Changes to an antibody Fv against ribosomal protein L23a

The target is 60S ribosomal protein L23a, identified by orthology to the human protein: MMELMLDCIKVRTSVHFYRPKTLKLARNPRYPRKSVPKRDKLDAYAIVKHPLTTESAMKKIEDTNTLVFIVDVHANKPQIKSAVKKLYNIDVQKVNTLVTPHHNKKAYVRLAPDYDALDVANKIGII

The starting Fv, with VH and VL each numbered sequentially: VH: EVQLVESGGGLVQPKGSLKLSCAASGFDFSTNIFNWVRQAPGKGLEWVARIYVSKKSIVTYYADSVKDRFTISRDDSQSMLYLQMNNLKTEDTAMYYCVRVLNGYWGQGTSVTVSS VL: DIQMTQSPASLSASVGETVTITCRASGNIHRALAWFQQKQGKSPQLLVYNARVLADGVPSRFSGSGSGTQYSLKINSLQPEDFGSYYCQHSYSSSWTFGGGTKLEIK

Predicted complex (target, then binder):
């Protein structure tokens, strides 16, 4: 069914011309905007340096279901979460970080509730 | 100060039994993982057994050479670790060490000699 | 079961020399490896854990390295107190397995 459009001259009722809303389309570039994929400079082994096994770190295992790692200073929380999941094949609930005076970053990696941090630490041999 | 003191070693005949004890002090016993490790005279170290608590359940592991003959246990209220050794053999002759896994603290050991 | 092969079984060296002890695992132990020192008549002492991390109070002349199945302990500038026996140990999969040991003697 063909619909006849009746166009009338639009009367401007405001001083400002507002840009009419146009159809949004997905971007379809004529060429890739990146010619070479960027290499990941921080792999999981570069991000997670080693576990921390101090008395305070053991208390975190018991109290808050949390493993403590020394990580790269430049790693962010999503990178740390992904690295720990990749290295140890465990689900991480939350990551908190702290930069120490010795220019190290501690990562407090809380495990998902279905994991017991002490049992995981035992099975993967970090203690 | 972390201390682990083994006791209960001695001379015992083959097929006999012996119970070793390890008194722990200076740390929170209940959250730690413990091993027994032995060293036959002039020989290397051999792991014997492991115990820890996971989700209020005791978890134990044993070396194949002692499985079904040795039992590791703990009394958290007294901070004591035990090793019940049954059906002893001459190859069980060794110095037995109580070990806290965290930071690798070892006791002085207690000597067990299994001989006719 | 993952076995540990430690070499050499014995090693003679002079004070001030640098020595290296190696351990090979029969399967990947994911850096769950420790090094212990045992002096004559004494209990073992932890030197290195997680393959590369020095335990508290251990001199910096000790260093661990390795990953996968190959690991080593390096001792720079040997001191008289460094002579004794050395053991590697893996803790992967909830059991401990020790290497056969290395006796380090004064030349």
């Amino acid at each position: 069914m063909m619909e006849l459009m009746l166009d009338c001259i639009k009367v401007r009722t405001s001083v400002h011309f507002y840009r009419p809303k146009t159809l949004k389309l997905a971007r379809n570039p004529r060429y890739p905007r990146k010619s070479v994929p960027k290499r990941d400079k921080l792999d999981a082994y570069a991000i997670v340096k080693h576990p921390l096994t101090t008395e305070s770190a053991m208390k975190k295992i018991e109290d808050t279901n949390t493993l403590v790692f020394i990580v790269d200073v430049h790693a962010n929380k999503p990178q740390i979460k992904s690295a720990v999941k990749k290295l140890y094949n465990i689900d991480v609930q939350k990551v908190n970080t702290l930069v120490t005076p010795h220019h190290n970053k501690k990562a407090y990696v809380r495990l998902a509730p279905d994991y017991d941090a002490l049992d995981v630490a035992n099975k993967i041999g970090i203690i | 100060e972390v201390q682990l003191v083994e006791s209960g070693g001695g001379l015992v005949q083959p097929k006999g039994s012996l119970k070793l004890s390890c008194a722990a002090s200076g740390f929170d016993f209940s959250t730690n993982i413990f091993n027994w490790v032995r060293q036959a005279p002039g020989k290397g170290l051999e792991w014997v057994a492991r115990i820890y608590v996971s989700k209020k359940s005791i978890v134990t592991y044993y070396a194949d050479s002692v499985k079904d003959r040795f039992t590791i246990s703990r009394d958290d209220s007294q901070s004591m670790l035990y090793l019940q050794m049954n059906n002893l053999k001459t190859e069980d002759t060794a110095m037995y060490y109580c070990v806290r896994v965290l930071n690798g603290y070892w006791g002085q050991g207690t000597s067990v000699t299994v001989s006719s | 079961d993952i076995q540990m092969t430690q070499s050499p079984a014995s090693l003679s060296a002079s004070v001030g020399e640098t020595v290296t002890i190696t351990c090979r695992a029969s399967g990947n132990i994911h850096r769950a490896l420790a090094w212990f020192q045992q002096k004559q008549g004494k209990s073992p002492q932890l030197l290195v854990y997680n393959a590369r991390v020095l335990a508290d109070g251990v001199p910096s002349r000790f260093s661990g390295s390795g990953s996968g199945t190959q690991y080593s302990l390096k001792i720079n500038s040997l001191q008289p107190e460094d002579f004794g026996s050395y053991y590697c140990q893996h803790s992967y999969s909830s059991s401990w397995t020790f290497g056969g040991g290395t006796k380090l003697e004064i030349k």

All structures and outcomes here are computed, not measured, and each effect comes from comparing predicted interfaces.

1. The first change is S to D at position 94 of VL, in CDR-L3, where the serine hydrogen bonds to target N122. The variant is predicted to keep about the affinity of the baseline, which is the starting design. D94 gives up the bond and only grazes target K123, suggesting that this bond contributes little. The serine stays.

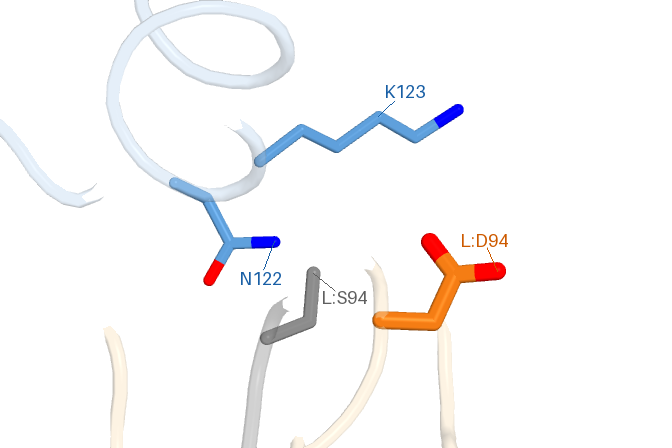
VL S to D at position 94 near target N122 and K123, with the old side chain gray, the new one orange and target residues blue, as in all close-ups. Here and below, any dashes link polar atoms that lie close in one sampled model; the description keeps to bonds found in a majority of the models.

2. Also in CDR-L3, VL S91 hydrogen bonds to the backbone of target G125. With S to K at position 91 installed, the Fv is expected to be a roughly equivalent binder. K91 bonds to G125 backbone to backbone and also to the backbone of I127, the target's last residue, while VL W96 settles against target N122. The added contacts may only offset the cost of ordering a flexible lysine. The change is not kept.

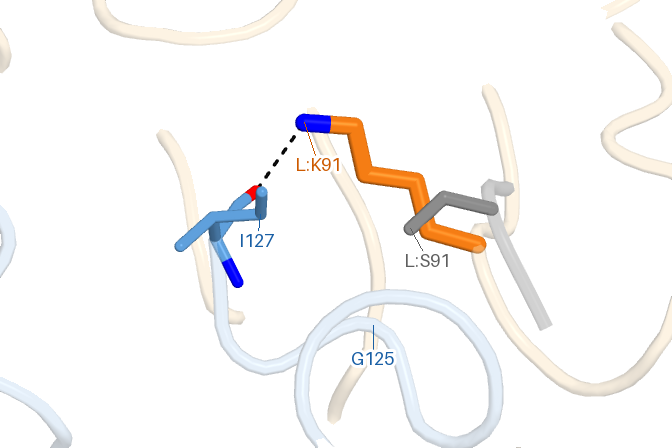
VL S to K at position 91, with target G125 and I127.

3. Two CDR-H2 changes come together in VH: R to K at position 50 and S to D at position 54. R50 hydrogen bonds to target N122, and S54 to target D116. The computed outcome is strongly negative for binding, and no reliable bound arrangement emerges. Placing an aspartate beside D116 could cause repulsion, but this pair cannot separate the two effects. Both are dropped.

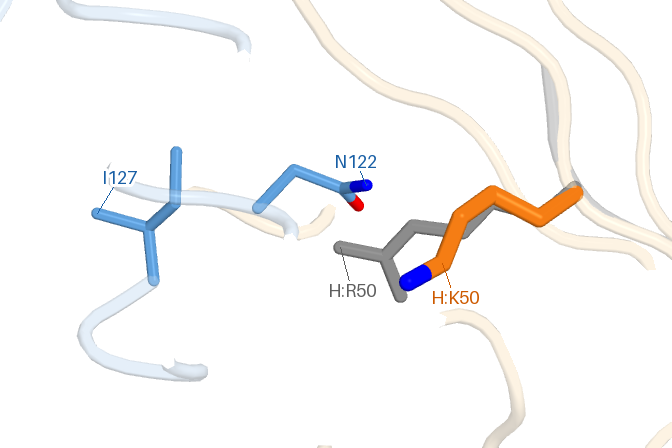
VH R to K at position 50, laid onto the baseline's pose, with target N122 and I127.

4. This variant makes T to S at position 31 and S to T at position 54, both in VH. T31, in CDR-H1, rests against target E62, and S54 hydrogen bonds to target D116. The predicted call is better. S31 still meets E62, T54 now packs against D116 in place of the hydrogen bond, and VH K55 loses its packing there. These contacts do not explain the gain, and neither change can claim it alone. Both enter the baseline.

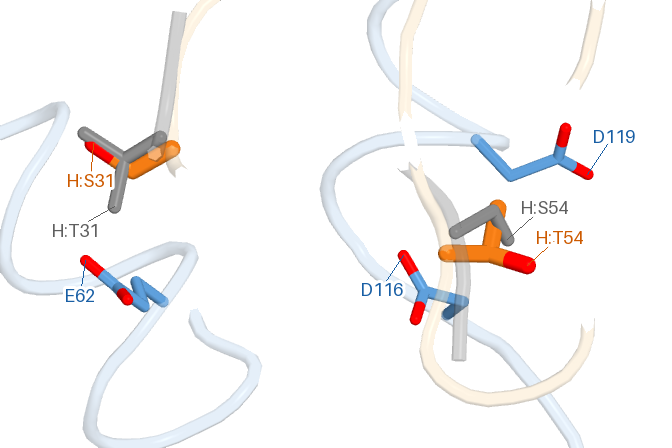
VH T to S at position 31 and S to T at position 54, with target E62, D116 and D119.

5. In VL, the changes are A to K at position 32 (CDR-L1) and S to T at position 91. A32 lies against target G125, whose backbone hydrogen bonds to S91. Together they are predicted to be very detrimental to binding. K32 still touches G125, but T91 loses the bond and only brushes G125 and I127. VL S93 also loses its backbone bond to target K123, although VL S94 gains a bond to target N122. A long side chain and a branched one may together crowd the target's tail. Neither is kept.

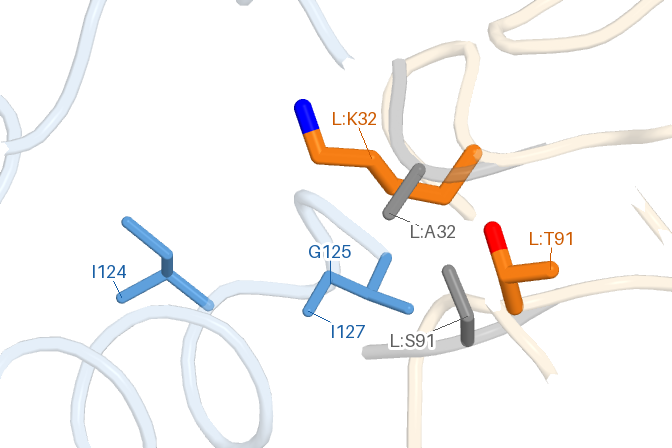
VL A to K at position 32 and S to T at position 91, with target I124, G125 and I127.

6. VL S93, in CDR-L3, hydrogen bonds to target K123 backbone to backbone. With S to D at position 93, the modelled complex seems about as tightly bound as the baseline. The bond survives, and VL W96 gains contact with target N122. A main-chain bond probably depends little on the side chain, and the new carboxylate forms no salt bridge with K123. The baseline stands.

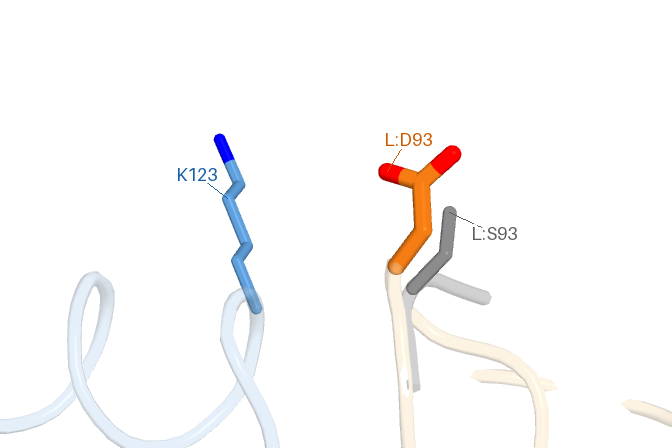
VL S to D at position 93, with target K123.

7. Next comes R to K at position 50 of VH, alone. In this baseline, R50 hydrogen bonds to target N122 and the backbone of target I127. The variant is expected to retain roughly the baseline's affinity. K50 keeps only the N122 bond, and VL S94 gains one to that same residue. Either long, positive donor seems adequate. This points toward D54 as the trouble in variant 3, though the backgrounds differ. The arginine remains.

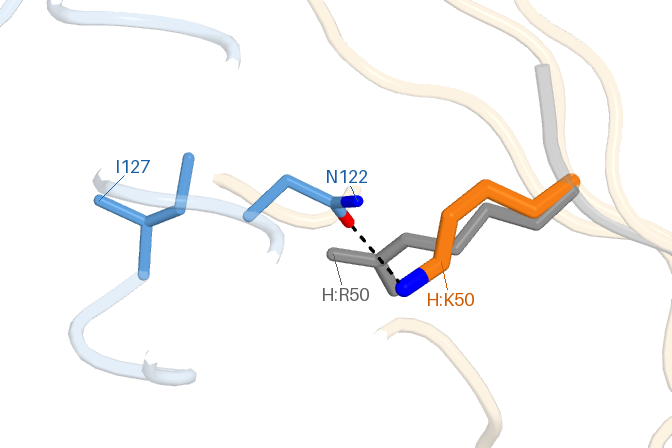
VH R to K at position 50, with target N122 and I127.

8. This variant pairs Y to P at position 52 of VH with V to Y at position 53 of VL. Y52, in CDR-H2, lies across target L118, D119 and N122 and hydrogen bonds to the last two. V53, in CDR-L2, touches target H50. With both installed, the Fv is predicted to be a far inferior binder, with no dependable placement on the target. Proline lacks tyrosine's reach and hydroxyl and may distort the loop, but the bulkier VL residue could also contribute. Both are discarded.

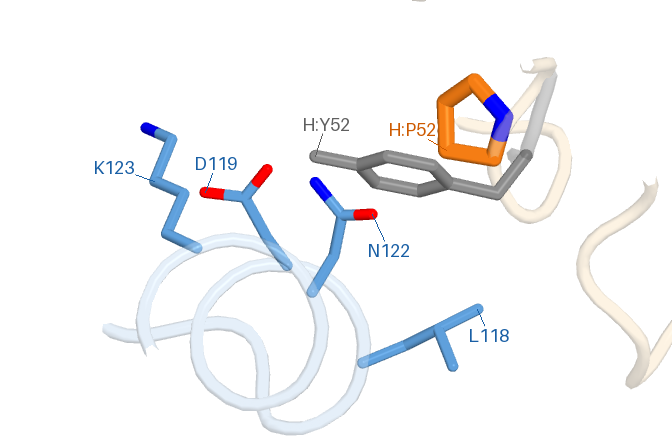
VH Y to P at position 52, laid onto the baseline's pose, with target L118, D119, N122 and K123.

9. The change is N to H at position 50 of VL, a CDR-L2 residue resting on target P51. Against the baseline, the computed outcome is essentially flat for binding. The histidine touches both P51 and target H50, so a little more contact with this strand apparently adds little. The asparagine stays.

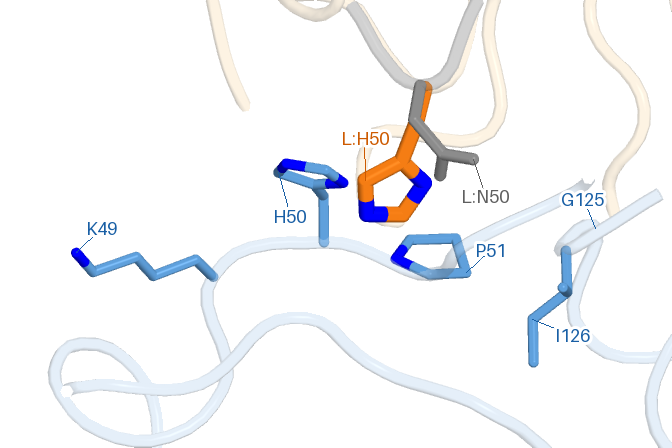
VL N to H at position 50, with target K49, H50 and P51.

10. Here R to S at position 100 of VH accompanies S to G at position 91 of VL. R100, in CDR-H3, forms a salt bridge with target E55, and S91 bonds to the backbone of target G125. The predicted call is much worse, and the model finds no convincing complex. Serine cannot replace the charge pair, and glycine removes a hydroxyl while loosening its loop. Either loss could be responsible, and neither change is kept.

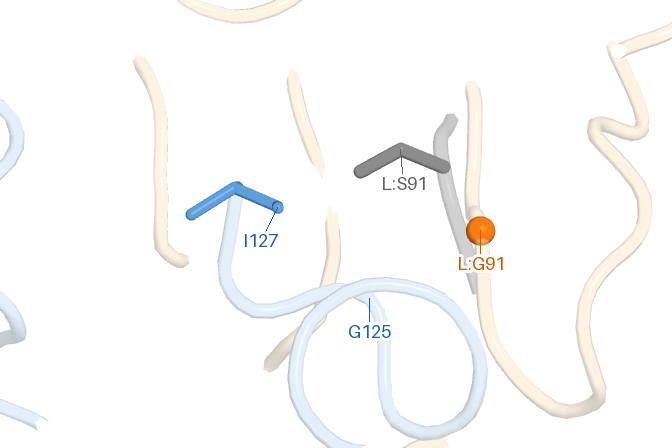
VL S to G at position 91, with target G125 and I127.

11. The changes are L to P at position 102 of VH and R to G at position 31 of VL. L102, in CDR-H3, packs against target T53 and M58, while R31, in CDR-L1, only skims target K49. The pair is predicted to be detrimental to binding. P102 hardly reaches its two partners and G31 has no lasting contact, although VL N50 gains a bond to the backbone of target P51. Lost hydrophobic packing is a plausible cause, but it is not isolated. The baseline stands.

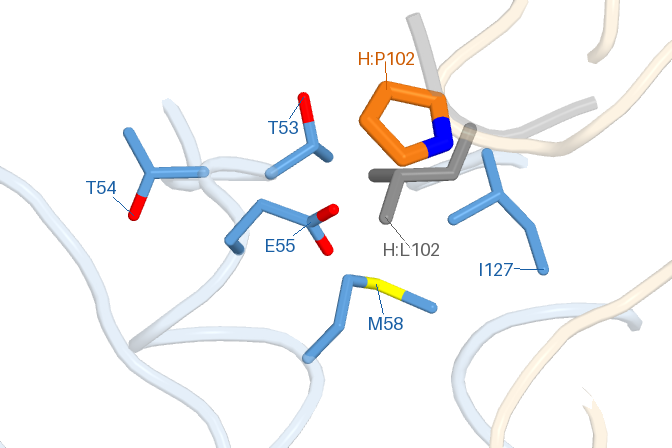
VH L to P at position 102, with target T53, E55 and M58.

12. The single change is Y to S at position 52 of VH, where the tyrosine covers target L118, D119 and N122 and bonds to the last two. The modelled complex seems far more loosely bound, and its arrangement is too uncertain to read. Serine keeps a hydroxyl but loses the ring, which probably both supplies packing and carries the hydroxyl to the target helix. The same loss would fit variant 8. The tyrosine stays.

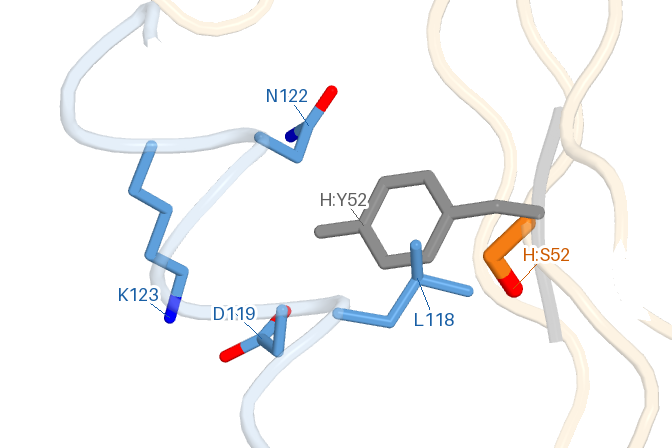
VH Y to S at position 52, laid onto the baseline's pose, with target L118, D119, N122 and K123.

13. VH L102 packs against target T53 and M58, and the change is L to F at position 102. The variant is predicted to gain affinity. F102 keeps both partners and reaches target I61, L118, A121 and I126. VH N103 now bonds to target T53, including its backbone, and VL R31 meets target Y45. Meanwhile, VH I33 and V101 lose their packing on target I127, and VL A32 loses target G125. The ring likely fills a hydrophobic hollow between two helices that leucine fills partly and proline hardly at all. F102 joins the baseline.

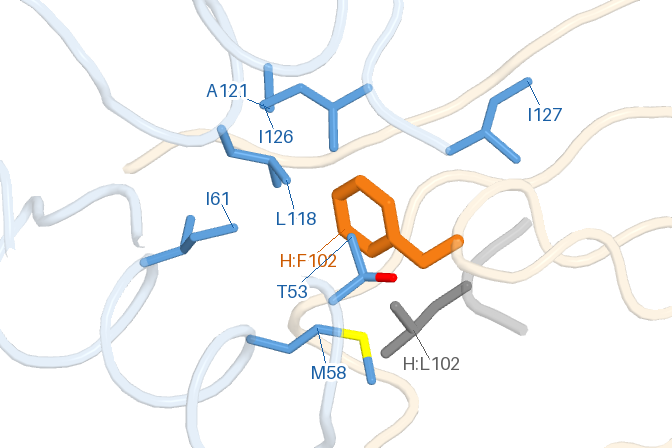
VH L to F at position 102, with target T53, M58, I61, L118, A121 and I126.

14. In VL, Y to R at position 49 comes with N to S at position 50. The framework residue Y49 lies against target I127. N50 now bonds to the backbone of target K49 and packs on target H50 and P51. With both installed, the Fv is expected to be an equivalent binder, more or less. R49 keeps the packing and bonds to the backbones of P51 and I127, while S50 loses its predecessor's bond and most of its contact. A gain and a loss may cancel. Neither change is carried forward.

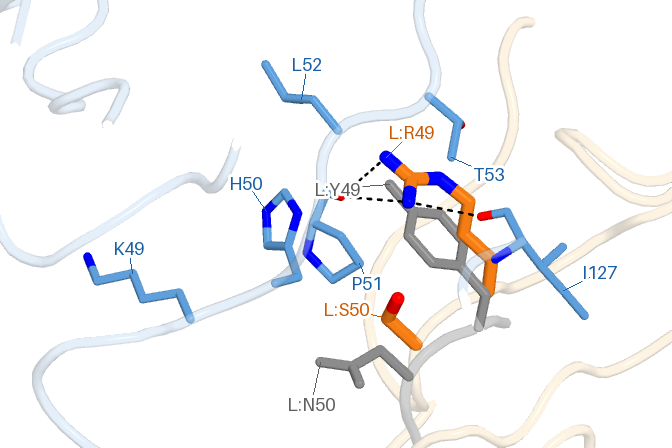
VL Y to R at position 49 and N to S at position 50, with target K49, H50, P51 and I127.

15. This variant combines R to Y at position 50 of VH with R to A at position 31 of VL. The former arginine bonds to target N122, and the latter rests on target Y45. The computed outcome is sharply negative for binding. Y50 still bonds to N122 and packs against it, but A31 has no stable contact. VL N50 loses its hold on target K49 and H50, and VL S91 its packing on target G125, though VH V101 regains target I127. The VL side seems to loosen, which either change could cause. Both are dropped.

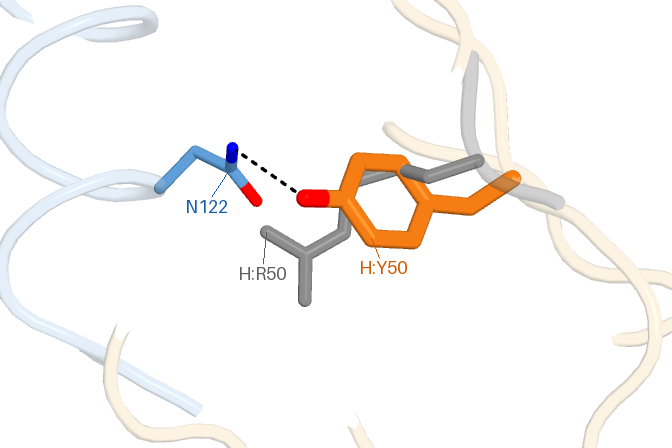
VH R to Y at position 50, with target N122.

16. Both changes are in VH: S to R at position 31, which touches target E62, and R to Y at position 50, which bonds to target N122. The predicted call is far worse, with no trustworthy bound structure. R31 might pair with E62, but it could also be too large. Y50 is shared with variant 15, which casts suspicion on a rigid, uncharged ring there without proving the case. The baseline is unchanged.

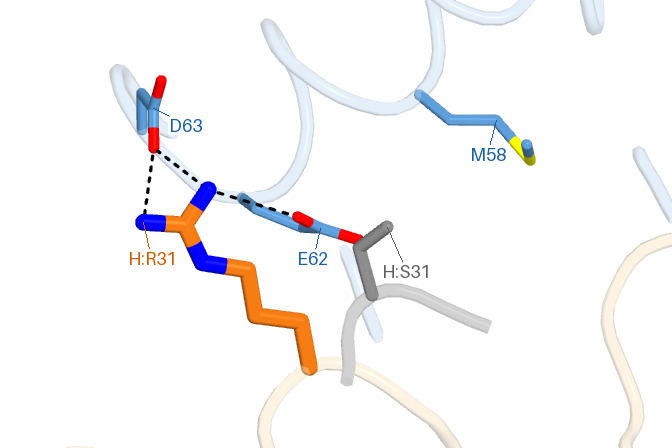
VH S to R at position 31, with target M58, E62 and D63.

17. In VL, Y to R at position 49 is paired with Y to W at position 92. Y49 lies against target I127, and Y92, in CDR-L3, only grazes target K123. The pair is predicted to be beneficial for binding. R49 bonds to the backbones of target P51 and I127 and packs on target T53 and I127, while W92 packs on target I124. VH Y61 also gains a bond to target N122, and VL W96 reaches I127. Arginine may suit the exposed backbone oxygens, and the larger ring may cover I124 better, but neither is tested alone. Both are kept.

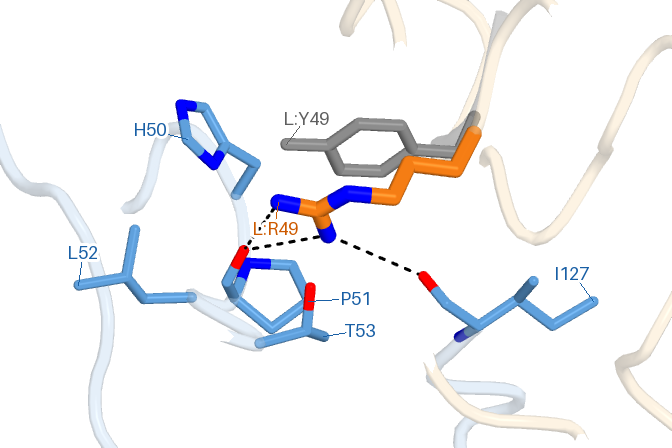
VL Y to R at position 49, with target P51, T53 and I127.

Variant 17 is the best design overall, predicted to bind far better than the start and with a confidently modelled interface. It carries S31, T54 and F102 in VH, and R49 and W92 in VL.

Its sequences are: VH: EVQLVESGGGLVQPKGSLKLSCAASGFDFSSNIFNWVRQAPGKGLEWVARIYVTKKSIVTYYADSVKDRFTISRDDSQSMLYLQMNNLKTEDTAMYYCVRVFNGYWGQGTSVTVSS VL: DIQMTQSPASLSASVGETVTITCRASGNIHRALAWFQQKQGKSPQLLVRNARVLADGVPSRFSGSGSGTQYSLKINSLQPEDFGSYYCQHSWSSSWTFGGGTKLEIK

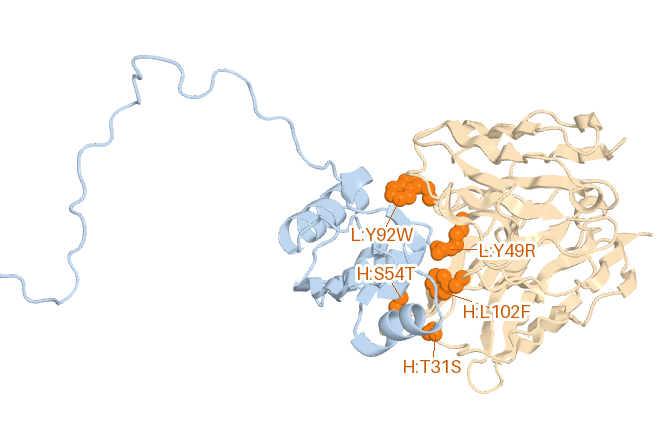
The whole final complex, with the target pale blue, the binder pale orange and side chains that differ from the start as orange spheres.

The predictions favor two aromatic anchors in VH, each supported by a single-change variant. F102 fills the hydrophobic patch formed by target M58, I61, L118, A121 and I126. Y52 spans target L118, D119 and N122, providing both packing and hydrogen bonds. Around them, they favor a long, positive donor, R or K, at VH 50 for target N122, and small, neutral hydroxyl residues at VH 31 and 54, beside target E62 and D116. The salt bridge from VH R100 to target E55 looks worth keeping, though its removal is never tested alone.

In VL, the predictions favor R49 and W92 together, offering hydrogen bond donors to the backbone of target P51 and I127 and a broad ring to target I124. VL N50, S91, S93 and S94 each tolerate the single change tried, without predicted gain.

The clearest thing to avoid is shrinking VH Y52. On evidence from paired changes only, the predictions also disfavor an acid at VH 54, tyrosine at VH 50, proline at VH 52 or 102, trimming VL R31, and crowding target G125 with VL K32 and T91 together.